# Fitting a helical minibinder to a polar face of arsenate reductase

The site on this Burkholderiales arsenate reductase (glutaredoxin) posed a problem of competition with water. Its helices and loops present mostly glutamate, glutamine and arginine, with a few aliphatic side chains among them, and burying such a surface means compensating polar groups for the water they lose. All structures and effects described here were computed, and none was measured.

Target sequence: MITIYHNPRCSKSRAALEIAQQYAEQHQLALQVVEYLKTPLNSAQLQTLQTQLGAQASELVREHSDLTEEQQRQILLEQPELMQRPIIRFNDKAVIARPTELIHRLLTE

Starting binder, 82 residues: VERQRIKYRRQIRENQAQIDILQGKIDKVKAREQAVMNVITEGDTELNAQAKALRQQIIEIMLVQIYHKSRKQAAEQKLAAL

Predicted complex (target, then binder):
């Protein structure tokens, strides 16, 4: 199952959704779309996401890369709009799809 | 023991006051950021830079607020252990 953390007001997030939709249809995969502003991630979900992002975890909060993972979680529990987007999750790995070429690398590995 | 209870209750009140002041500041900066986002147009580099700076301000204020939340929680735990 492919999961996208999506903001419909973000053009890069819309572009990533189209790529994920097309790939899921072509490969007969389930696609889960999470609008994280309506259904924010809880602490456990954020911790899992940080693990799956690996090196990109430092970029999880928009505009601020010097935060510890604990600080990121504390901020994003209170202000989910500060989460970087789009994010694609597949097979226990995740990517911040900036640039969108990272989606193909995630889905084919 | 009663002196320690008074001390921890004071610490709880003082940190809560800072949390509330900082929440007011966060709300004001969020309102300014929303106002910029409401009028921003595609390619407006000046307003985009303003929105970015406002989001960075929110994060910095939140870090100070998190510090006070942590100190309040520690005092609450010590008070409960008495």
């Amino acid at each position: 199952m492919i999961t996208i953390y999506h903001n419909p007001r973000c053009s890069k997030s819309r572009a990533a959704l189209e790529i994920a939709q097309q790939y899921a249809e072509q490969h007969q995969l389930a696609l889960q779309v999470v609008e994280y502003l309506k259904t924010p991630l809880n602490s456990a979900q954020l911790q899992t996401l940080q693990t799956q992002l690996g090196a990109q975890a430092s970029e999880l909060v928009r505009e601020h890369s010097d935060l510890t993972e604990e600080q990121q979680r504390q901020i994003l529990l209170e202000q989910p709009e500060l989460m970087q987007r789009p994010i694609i999750r597949f097979n226990d790995k995740a990517v911040i799809a900036r640039p969108t070429e990272l989606i193909h690398r995630l889905l084919t590995e | 023991v009663e002196r320690q209870r008074i001390k921890y209750r004071r610490q709880i009140r003082e940190n809560q006051a800072q949390i509330d002041i900082l929440q007011g500041k966060i709300d004001k900066v969020k309102a300014r950021e929303q106002a910029v986002m409401n009028v921003i147009t595609e390619g407006d580099t000046e307003l985009n830079a303003q929105a970015k700076a406002l989001r960075q301000q929110i994060i910095e204020i939140m870090l100070v607020q998190i510090y006070h939340k942590s100190r309040k929680q520690a005092a609450e735990q010590k008070l409960a252990a008495l």

The starting binder met the target mainly through helix 2, while K30 on its helix 1 reached target Q79 and E81. Each mutant was built on, and compared with, the best design so far, called the incumbent. All changes were in the binder.

## 1. K52H and R55H

With K52H and R55H, computed binding went down sharply. Both helix 2 residues had contacted target E63, R55 through a salt bridge, and R55 had also leaned on target R62 and L82. The mutant could not be placed reliably, perhaps because histidine is shorter and mostly neutral.

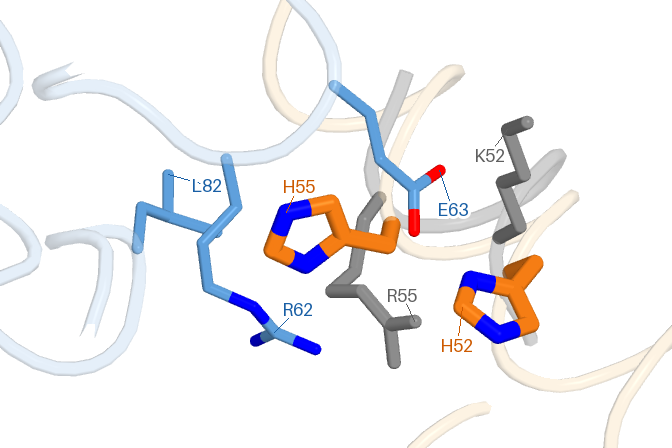
R55H and K52H near target R62, E63 and L82, with old side chains gray, new ones orange and target residues blue. Dashes in these pictures mark polar contacts in a single prediction; the text goes by what most predictions agree on, which may be fewer bonds.

## 2. M37E and I59T

Computed binding went up with M37E and I59T, making this mutant the incumbent. On helix 1, M37 had lacked a steady partner, whereas E37 hydrogen-bonded through its backbone to target R9. On helix 2, I59 had touched target V61, H64 and L67; the smaller threonine kept only H64. Binder Q56 also lost its hydrogen bond to the target's E63 backbone. The new link to R9 may have outweighed these losses, but neither change was tested alone.

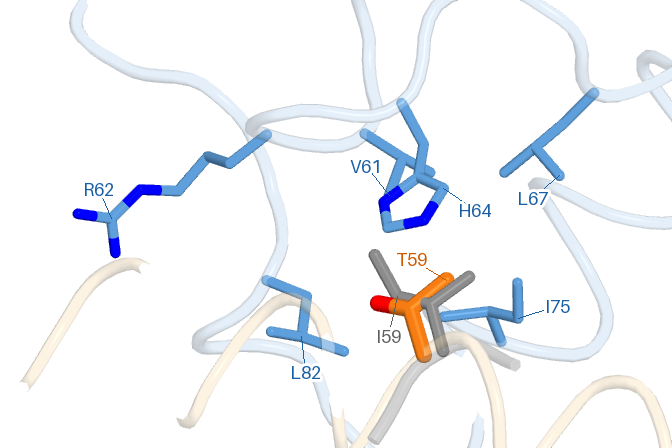
I59T with target V61, H64 and L67.

## 3. E37Q and L63H

Pairing E37Q with L63H sent computed binding far down. No dependable pose emerged. E37Q removed a negative charge near target R9, while L63H put a polar ring where helix 2 had rested on target L67 and Q71. Either could have been responsible.

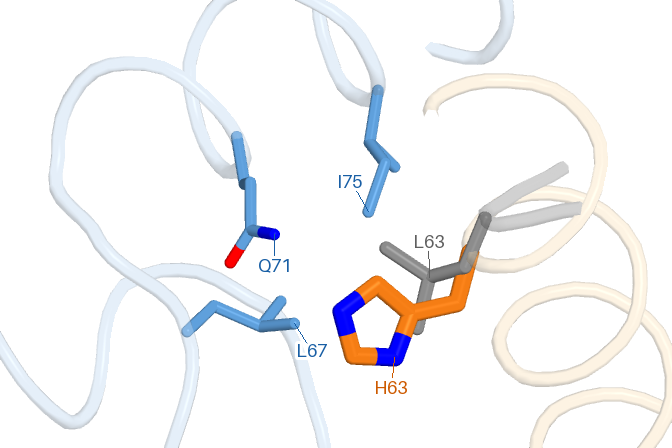
L63H with target L67, Q71 and I75.

## 4. Q56M and I58M

Q56M and I58M raised computed binding, and both were carried forward. On helix 2, M56 kept glutamine's contact with target E63 and added H64. M58 settled against target Q79, which isoleucine had only grazed, and binder L63 gained target I75. Flexible, unbranched methionines plausibly fitted this uneven surface more closely.

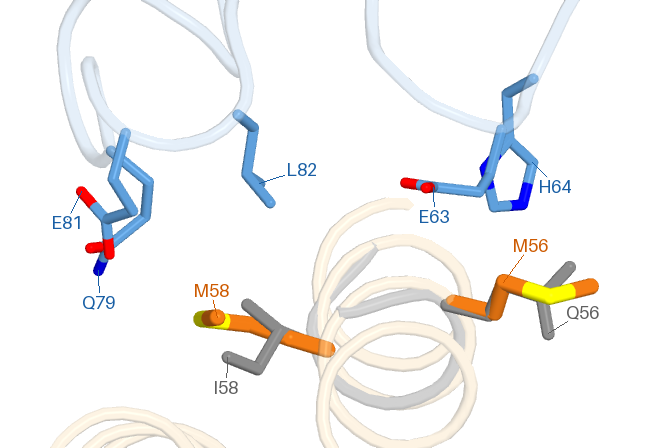
Q56M and I58M with target E63, H64 and Q79.

## 5. E42D

E42D left computed binding about level. In the binder's loop, glutamate had brushed target S11 and R14; aspartate formed a salt bridge with R14, and binder M58 picked up target L82. Exposed ion pairs often gain little over hydration, which may explain why. The incumbent kept E42.

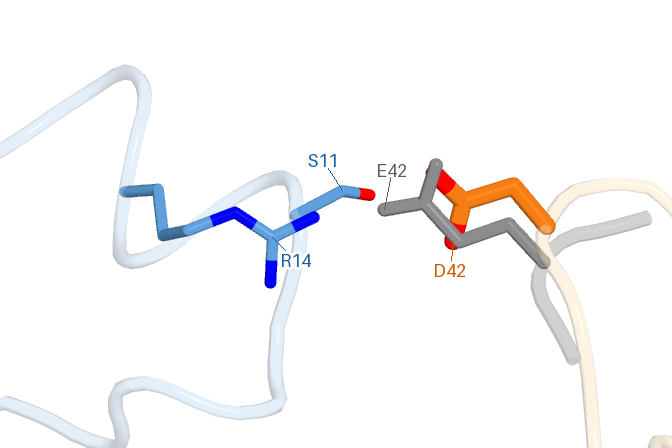
E42D with target S11 and R14.

## 6. R55Q and I66H

A large drop in computed binding followed R55Q and I66H. Glutamine could not supply R55's positive charge to target E63, and histidine replaced an aliphatic contact with target Q74. With the pose uncertain, these two helix 2 changes could not be disentangled.

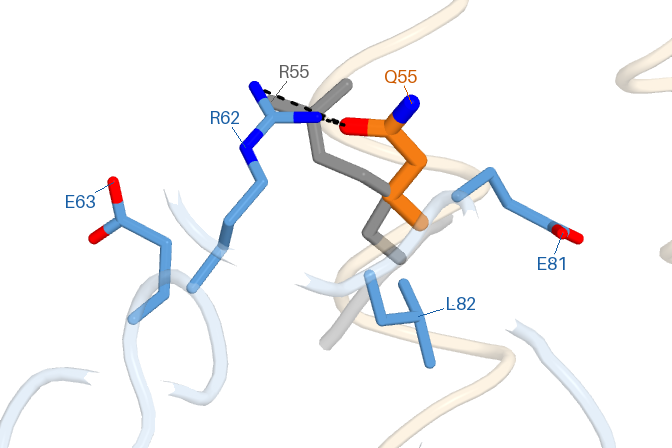
R55Q with target R62, E63 and L82.

## 7. N38A

Computed binding hardly moved with N38A. This helix 1 asparagine had only skimmed target R9, and alanine had no steady contact, so there was probably little to lose. The incumbent stayed.

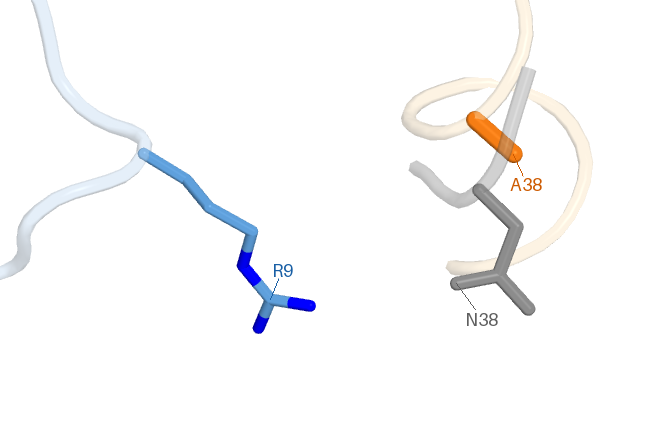
N38A with target R9.

## 8. T59R and E60D

T59R with E60D brought computed binding down steeply. Both helix 2 residues had engaged target H64, T59 by packing and E60 by a hydrogen bond. The mutant had no trustworthy placement. Arginine may have crowded that loop, or aspartate may have been too short to reach it.

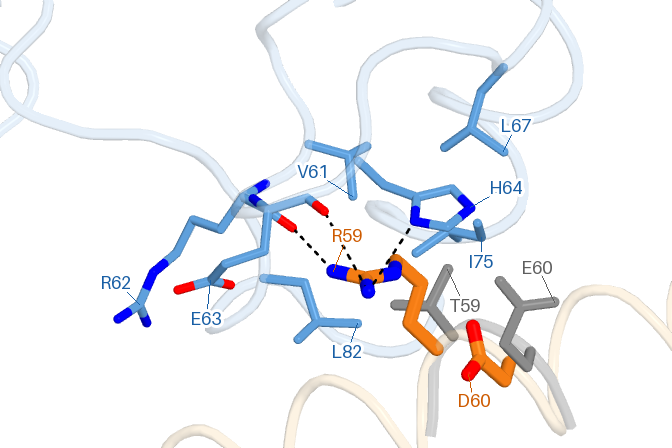
T59R and E60D with target V61, H64 and L67.

## 9. K30R and K52F

With K30R and K52F, computed binding fell a long way. R30 preserved the hydrogen bond to target Q79 but lost lysine's packing there and its salt bridge with target E81. F52 still lay against target E63, though without a complementary charge. Weaker electrostatics at both positions is a possible explanation.

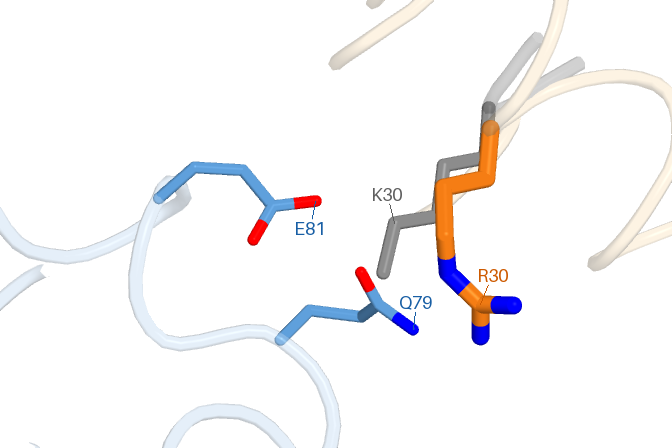
K30R with target Q79 and E81.

## 10. K52Y and M62N

K52Y and M62N lowered computed binding greatly. Binder M62 had spanned target I75, E78 and Q79, a patch that short, polar asparagine would struggle to cover. Tyrosine also removed the positive charge beside target E63. No reliable pose was available to tell these effects apart.

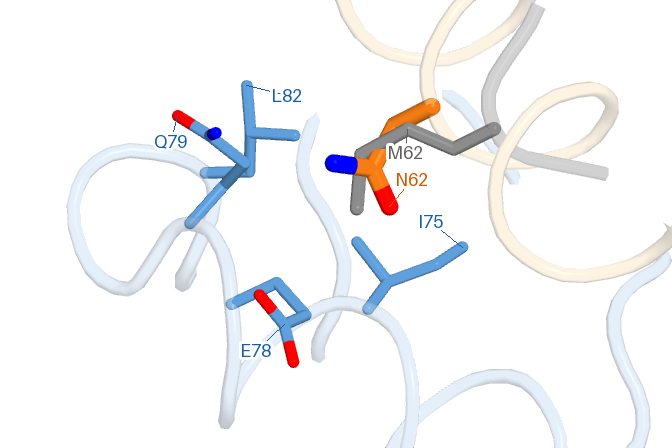
M62N with target I75, E78 and Q79.

## 11. R55L and I66T

Computed binding went far down for R55L with I66T, and the binder's placement became uncertain. Leucine might suit target L82 but could not replace R55's salt bridge with target E63. Threonine, meanwhile, offered target Q74 less nonpolar surface than isoleucine had.

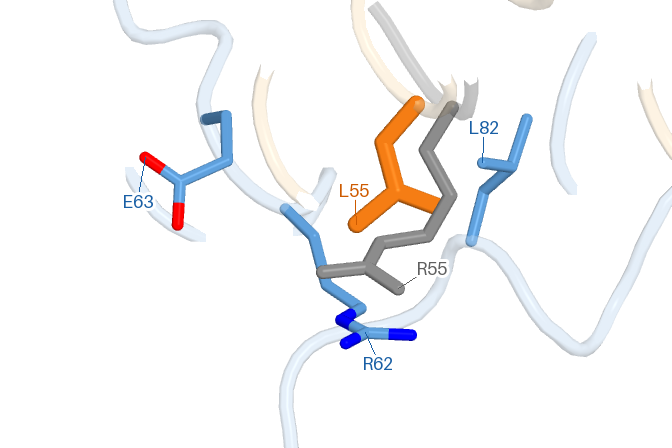
R55L with target R62, E63 and L82.

## 12. L63Y

L63Y alone drove computed binding sharply down. Leucine had nestled among target L67, Q71 and I75, and tyrosine yielded no credible pose. Together with the earlier histidine mutant, this suggested a spot suited to a compact aliphatic group rather than a polar ring.

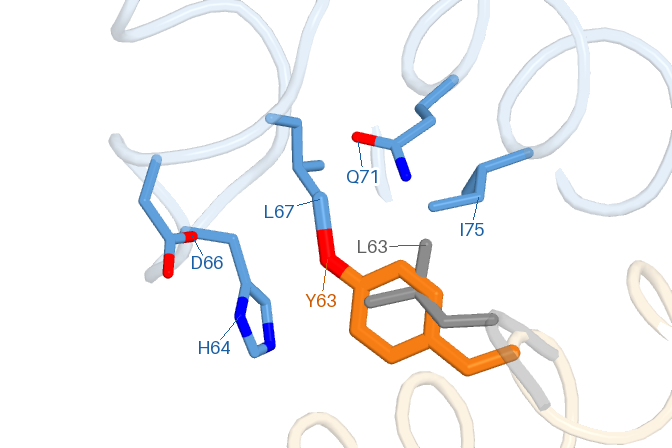
L63Y with target L67, Q71 and I75.

## 13. N38H and M62P

The combination of N38H and M62P took computed binding far below the incumbent's. The pose was unresolved. N38 had been marginal at target R9, so proline was the likelier cause: it would remove methionine's reach across target I75, E78 and Q79 and could distort helix 2.

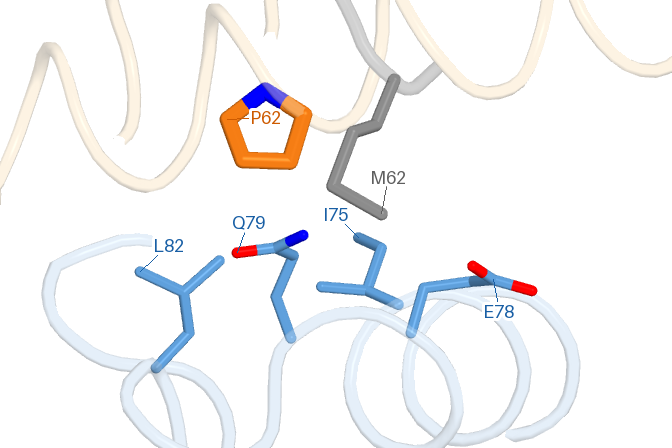
M62P with target I75, E78 and Q79.

## 14. I66T

On its own, I66T caused a large fall in computed binding. Threonine still touched target Q74, while binder K30 no longer packed against target Q79. These modest differences did not explain the size of the fall, but this change could have sufficed for the earlier drop with R55L.

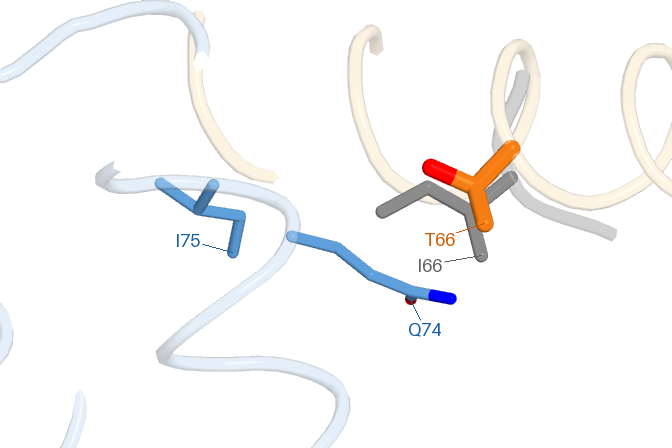
I66T with target Q74 and I75.

## 15. E33Y

E33Y lifted computed binding and gave a new incumbent. The helix 1 glutamate had made no lasting contact, whereas tyrosine lay against target E81. The gain probably came from added contact surface, removal of a negative charge near that carboxylate, or both.

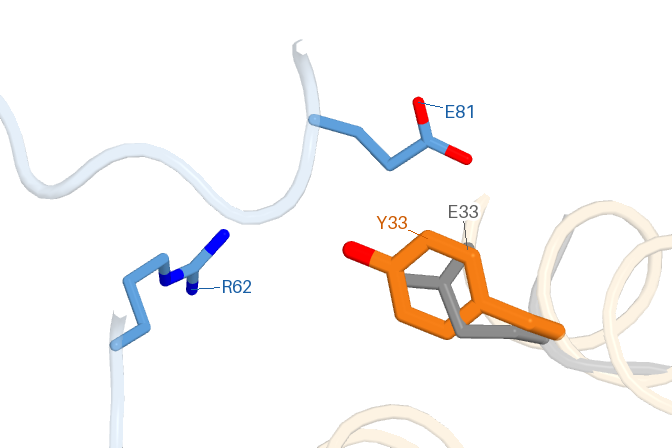
E33Y with target R62 and E81.

## 16. R55Y and L63Y

Computed binding dropped heavily with R55Y and L63Y, and no firm pose was found. Tyrosine could not reproduce R55's salt bridge with target E63. However, L63Y had already been very damaging alone, so this mutant said little about position 55.

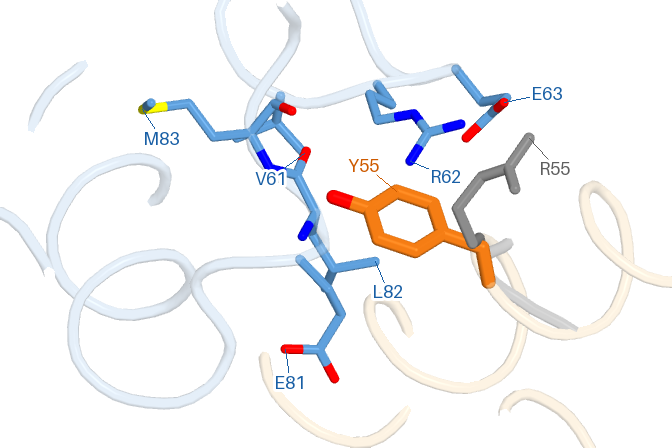
R55Y, laid onto the earlier design's pose, with target R62, E63 and L82.

## The resulting design

The best design was mutant 15, carrying E33Y, M37E, Q56M, I58M and I59T. Its computed binding was far above that of the start, and its interface was confidently predicted.

Final binder: VERQRIKYRRQIRENQAQIDILQGKIDKVKARYQAVENVITEGDTELNAQAKALRMQMTEIMLVQIYHKSRKQAAEQKLAAL

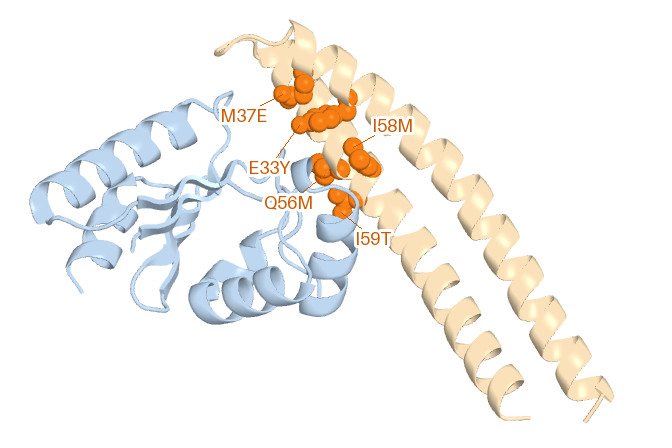
The final complex, with the target pale blue, the binder pale orange and side chains that differ from the start as orange spheres.

## What this target wants

The predictions favored a nonpolar stripe along binder helix 2: leucine at 63 against target L67, Q71 and I75, isoleucine at 66 against Q74, and methionine at 62 across I75, E78 and Q79. Single changes supported positions 63 and 66, while 62 was only changed in pairs. Methionines at 56 and 58, introduced together, extended this surface to target H64 and Q79.

Around that stripe, the predictions favored keeping binder K52 and R55 near target E63, K30 at Q79, and T59 and E60 at H64, although none was isolated. On helix 1, tyrosine at 33 improved computed binding by itself, and glutamate at 37 accompanied a backbone link to target R9. Binder positions 38 and 42 tolerated the single changes tried.

The predictions argued most directly against tyrosine at 63 and threonine at 66. Less directly, they discouraged proline within helix 2, a short polar residue at 62, and loss of positive charge facing target E63.